User: How can a nanobody grip a helical surface where exposed hydrophobic side chains lie among acids and amides? Covering the first can mean stripping water from the second. The target is an HPt domain-containing protein from Roseobacteraceae.

Target sequence: MIHETQGLPGVDRIQTRFLDMLKDRQATIANLALGAWEGDTVEDINESLTQARGILHQIAATAGSISFDDLGATARACGLKIDDHLKGPDADLALCPGELVLYMDHFVQSCGALIEQHPQLVRV

Starting nanobody: QVQLQESGGGLVQAGGSLRLSCKASGITVSDALMTWYRQAPGKERELVALILSSGLSGTVDSVKGRFTISRDNVQNTVYLEMNNLKPEDTAVYYCNAQSFRSNSEYWGQGTQVTVSS

Advisor: In the starting model, binder L47 and L50 rest on target W37, L52 and L56 on A30, L33 on V101, and F100 on L102 and H106. Binder S53 hydrogen-bonds to target D105 and Q109. Numbering is sequential along each chain, not an antibody scheme. All structures and effects on binding here are computational predictions, not measurements.

User: Call the best design so far the parent. Does L to F at binder position 52 gain or lose affinity?

Advisor: It loses predicted affinity, so leucine stays. The CDR2 leucine lies against target A30 and D105, and phenylalanine adds A33. The rigid ring may fit poorly despite its longer reach.

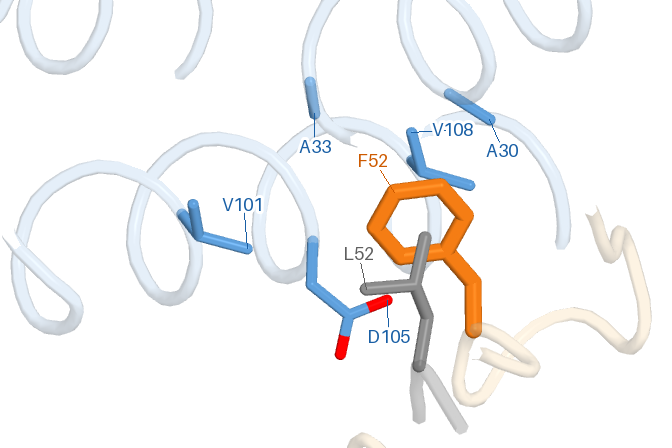
L to F at position 52 near target A30, A33 and D105, with the old side chain gray, the new one orange and target residues blue. These views use one predicted model apiece and draw its polar contacts as dashes; only those that persist from model to model count as bonds in the text.

User: Is S to G at position 53 favourable?

Advisor: No, it is predicted to be unfavourable. Glycine keeps the backbone hydrogen bond to target D105 but gives up serine's side-chain bonds to D105 and Q109, and its packing against Q109. That probably explains the cost.

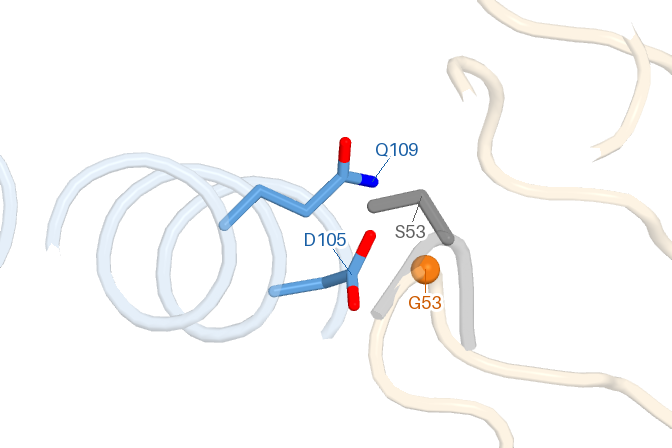
S to G at position 53, beside target D105 and Q109.

User: Up, down or flat for S to V at position 99?

Advisor: Predicted binding goes down. This CDR3 serine only grazes target L102, and valine makes no lasting contact. Binder S54 gains a hydrogen bond to target D105, so the contacts leave the decline unexplained.

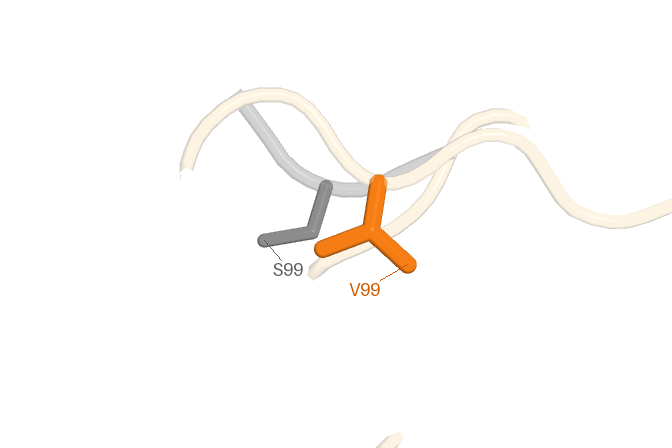
S to V at position 99, with no target residue near enough to draw.

User: Are A to G at position 32 and L to M at position 52 together an improvement or a regression?

Advisor: A predicted improvement, and this variant becomes the parent. Position 32, in CDR1, just brushes target D105 either way. Methionine retains leucine's contacts with A30 and D105, while binder T59 gains a backbone hydrogen bond to target E38. This comparison cannot credit either substitution alone.

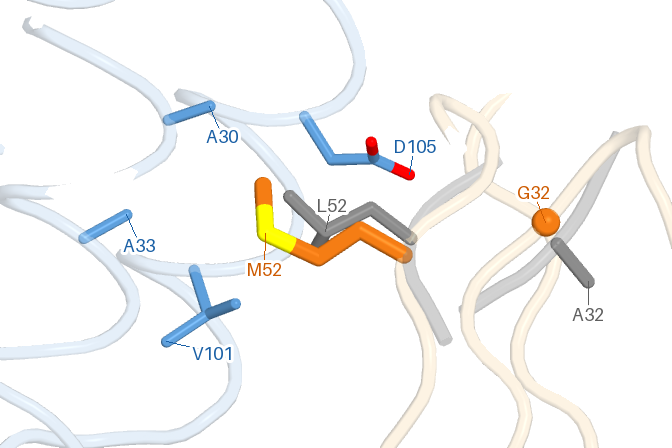
A to G at position 32 and L to M at position 52, with target A30, A33, V101 and D105.

User: What does L to K at position 33 do to affinity?

Advisor: Predicted affinity falls sharply, and the model finds no reliable binding arrangement. The CDR1 leucine sits on target V101, where lysine would presumably bury a charge against a nonpolar surface.

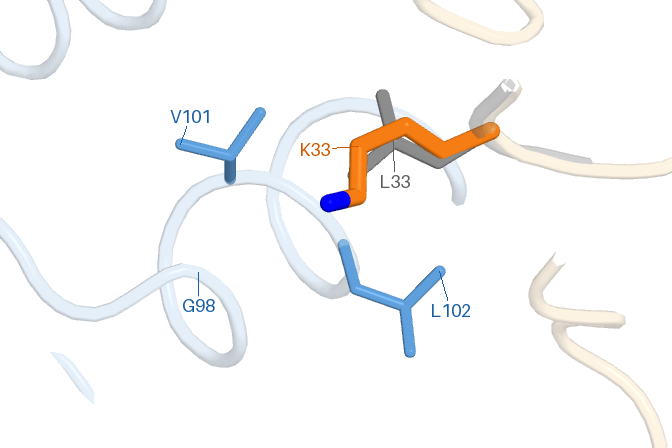
L to K at position 33, overlaid on the parent's pose near target G98, V101 and L102.

User: Does G to W at position 32 gain or lose?

Advisor: Neither, in the prediction, so glycine stays. It hardly reaches target D105, and tryptophan finds no stable contact, suggesting that this side chain lies outside the interface.

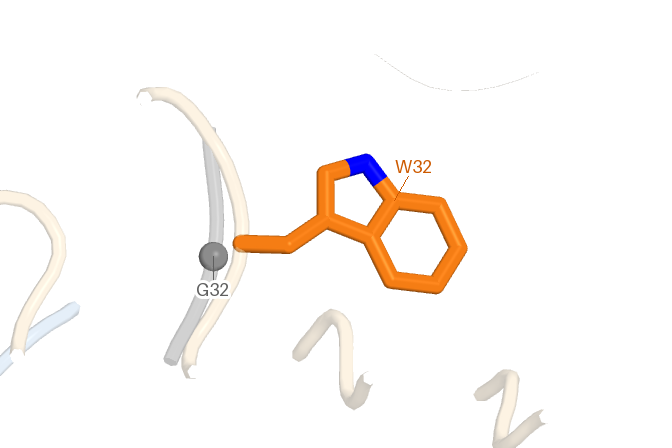
G to W at position 32, with no target residue in drawing range.

User: Is S to L at position 99 a favourable change?

Advisor: Yes, it is predicted to help and is carried forward. Neither residue holds a contact with the target in this background. An effect on loop shape is possible, but hydrophobicity alone cannot be the reason, since valine fared worse than serine.

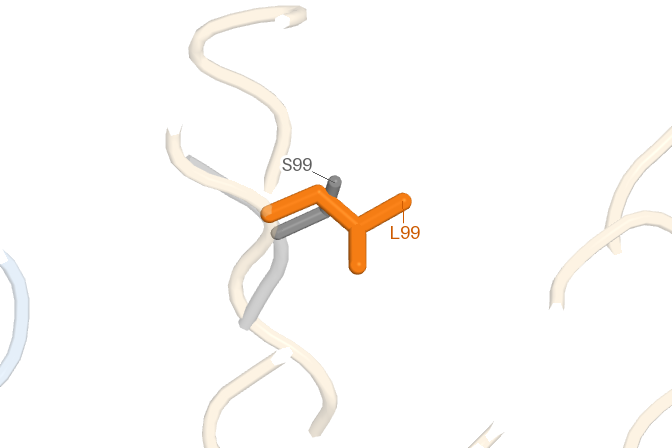
S to L at position 99, with no target residue close enough to show.

User: Which way does binding move with M to E at position 52 plus Q to W at position 98?

Advisor: Far down in the prediction, with no dependable pose. In the parent, M52 lies against target A30, A33 and D105, and Q98 in CDR3 against L102. Glutamate beside D105 could cause repulsion, but the bulky tryptophan may also be responsible.

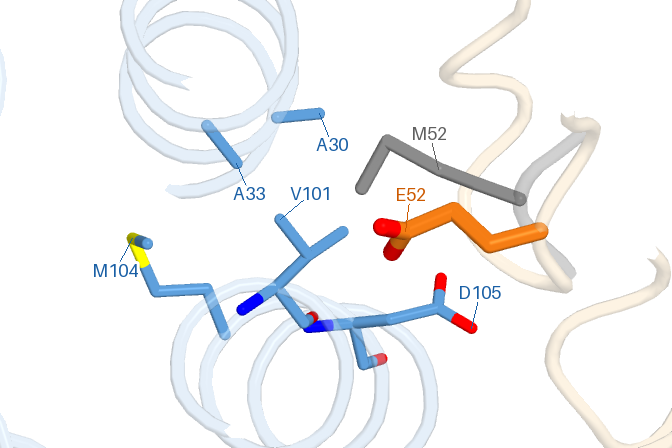
M to E at position 52, overlaid on the parent's pose near target A30, A33, V101 and D105.

User: Is Q to R at position 98 an improvement or a regression?

Advisor: A large predicted regression. Arginine rests on target L102 just as glutamine does, so the contacts do not explain it. A charge beside that leucine may be costly.

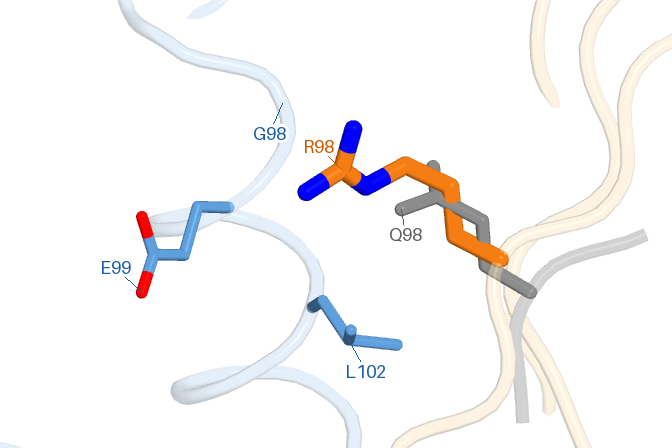
Q to R at position 98, near target G98, E99 and L102.

User: Evaluate M to L at position 52.

Advisor: Predicted affinity decreases, so methionine remains. Leucine keeps target A30 and D105 but loses A33, although binder D31 gains a backbone hydrogen bond to target Q109. This isolates a benefit from methionine. Phenylalanine also reached A33, so methionine's advantage may lie in its slender, flexible shape.

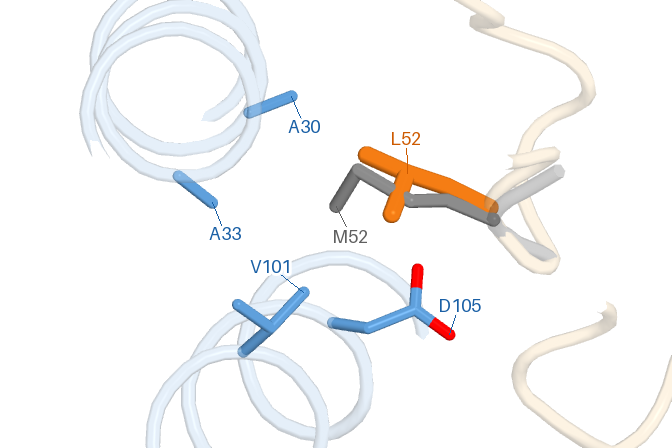
M to L at position 52, with target A30, A33, V101 and D105.

User: Does S to N at position 53 gain or lose affinity?

Advisor: It loses a great deal of predicted affinity. Asparagine retains the contacts with target Q109 and the backbone bond to D105, but not the side-chain bond to D105. Binder L33 and Q98 also leave target L102, despite new contacts from M52 and S54. Together with glycine, this suggests the position needs serine's short hydroxyl.

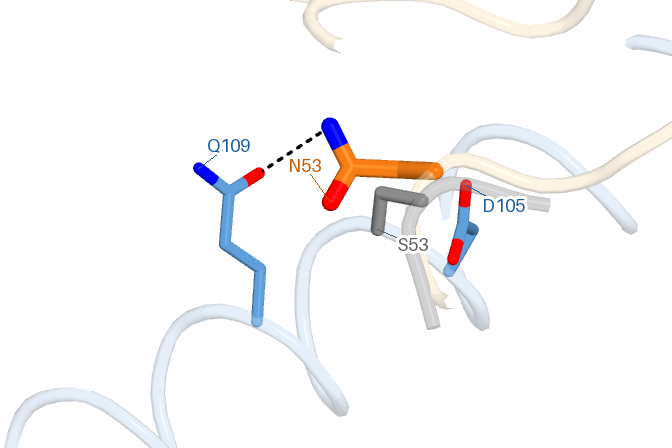
S to N at position 53, beside target D105 and Q109.

User: Is S to Y at position 54 with L to R at position 56 favourable?

Advisor: No, the pair is predicted to be strongly unfavourable. Serine only skims target A30, D105 and V108, whereas tyrosine packs against Q26 and V108 and hydrogen-bonds to Q26. Arginine trades leucine's packing on A30, N31 and L34 for a hydrogen bond to N31. Lost nonpolar cover is a plausible cause, though these CDR2 substitutions cannot be separated here.

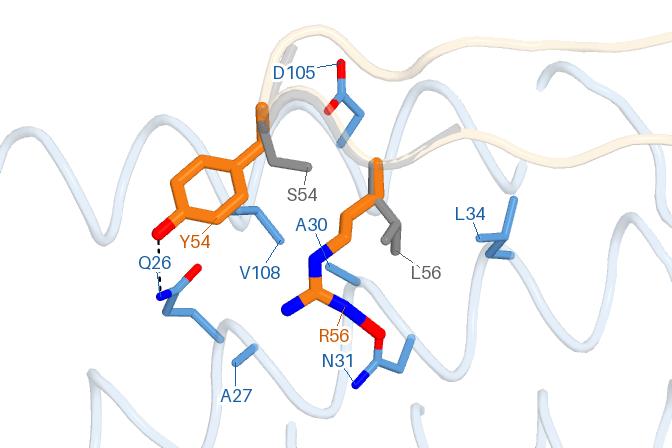
S to Y at position 54 and L to R at position 56, near target Q26, A30, N31, L34 and V108.

User: Up, down or flat for L to F at position 56?

Advisor: Steeply down, as modelled. The ring keeps target A30 but leaves N31 and L34 for Q26, A27 and V108. Binder L50 and M52 pick up L34, while L33 loses its packing on target L102 and S53 on Q109. The larger residue seems to shift the whole fit.

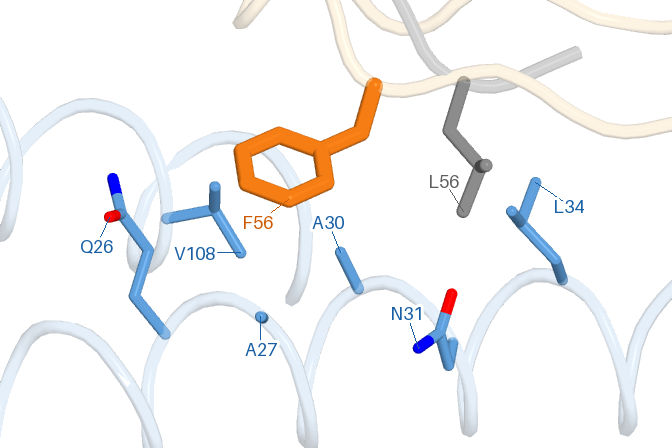
L to F at position 56, among target Q26, A27, A30, N31, L34 and V108.

User: Does S to F at position 54 improve on the parent?

Advisor: It is a predicted regression. Phenylalanine replaces serine's glancing contacts with packing on target Q26, A30 and V108. However, binder L56 loses target L34, and binder K64 loses its salt bridge with target E38. The ring may be awkward to accommodate.

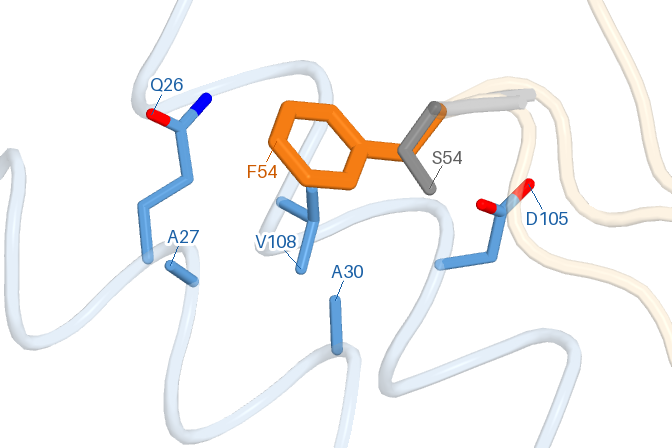
S to F at position 54, near target Q26, A30 and V108.

User: What is the effect of S to T at position 54?

Advisor: Computed affinity decreases. Like serine, threonine makes only faint contact, here with target Q26, A30 and V108. Binder L50 gains target V101, but the same L56 and K64 contacts disappear, apparently with too little in return.

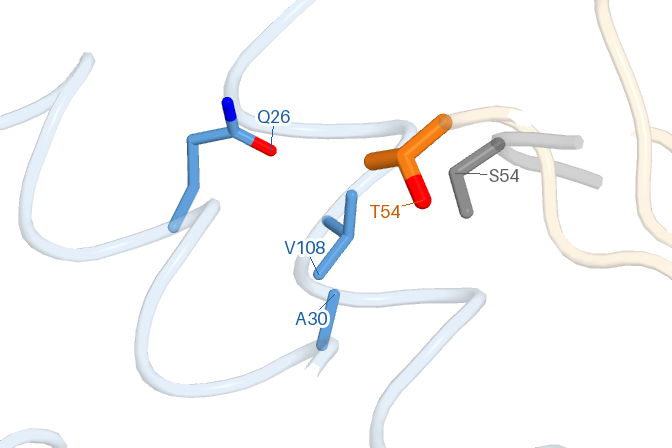
S to T at position 54, with target Q26, A30 and V108.

User: Does L to I at position 33 gain or lose?

Advisor: Neither, by prediction, and leucine stays. Isoleucine keeps target V101 and L102 and adds D105, while binder V60 loses target W37. Either aliphatic shape appears to suit this patch.

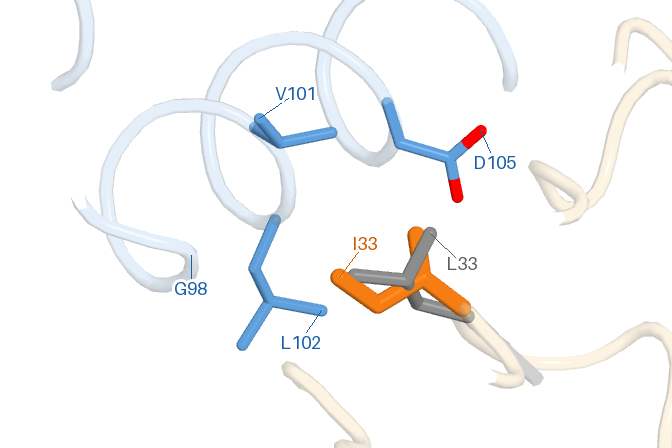
I in place of L at position 33, near target V101, L102 and D105.

User: Is S to L at position 54 favourable?

Advisor: Yes, strongly so in the prediction, and it joins the parent. Leucine packs against target Q26 and V108, which serine at most grazes. Binder L50 and M52 gain target V101, and Q98 forms a backbone hydrogen bond to target Q109. In exchange, S53 loses its bond to Q109, L56 leaves L34 and F100 leaves L102. Leucine may reach further than threonine without the demands of a ring.

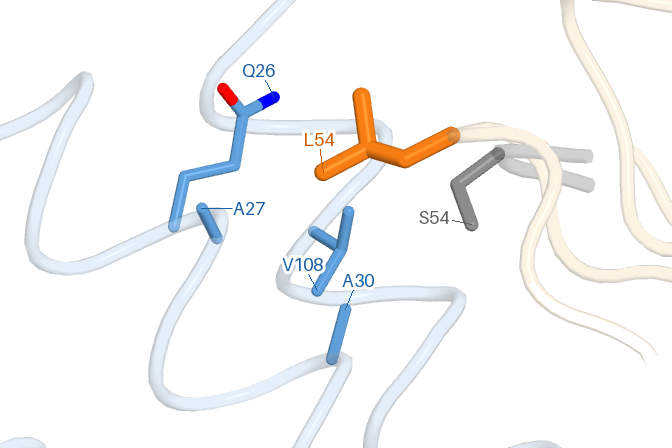
S to L at position 54, near target Q26, A30 and V108.

User: Up, down or flat for G to L at position 58?

Advisor: Predicted binding goes far down. This CDR2 glycine scarcely meets target L34, W37 and E38. Leucine packs on L34 and W37, but binder L50 loses W37 and F100 loses target A113. The added side chain probably crowds an existing fit.

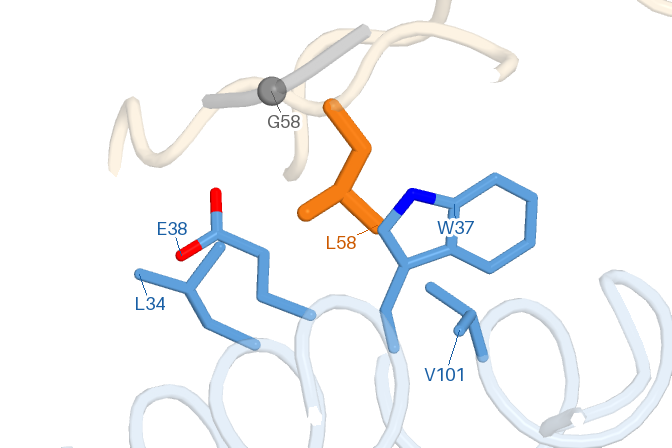
G to L at position 58, near target L34, W37 and E38.

User: Which design is best overall, and what does this target want?

Advisor: The best carries A to G at position 32, L to M at position 52, and S to L at positions 54 and 99. It is predicted to bind far better than the start, with a confidently modelled interface.

Final sequence: QVQLQESGGGLVQAGGSLRLSCKASGITVSDGLMTWYRQAPGKERELVALIMSLGLSGTVDSVKGRFTISRDNVQNTVYLEMNNLKPEDTAVYYCNAQLFRSNSEYWGQGTQVTVSS

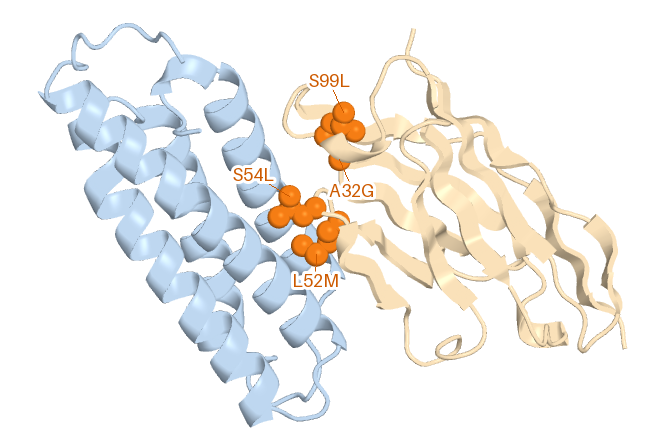
The final complex, with the target pale blue, the binder pale orange and side chains that differ from the start as orange spheres.

The predictions favor aliphatic cover from the binder: leucine or isoleucine at 33 by target L102, methionine at 52 over A30 and V101, leucine at 54 against Q26 and V108, and leucine at 56 on A30 and N31. Binder L47, L50 and V60 cover target W37, though no variant tests them.

They also favor serine at 53, hydrogen-bonded to target D105, and glutamine at 98, against L102 and backbone-bonded to Q109. Binder F100 lies across target H106, Q109, S110 and A113, and R101 pairs with E116, both likewise untested. Leucine is preferred at 99 for reasons the contacts do not reveal, and 32 appears tolerant.

The changes to avoid, on these predictions, are phenylalanine at 52, 54 or 56, positive charge at 33 or 98, and bulk in place of glycine at 58.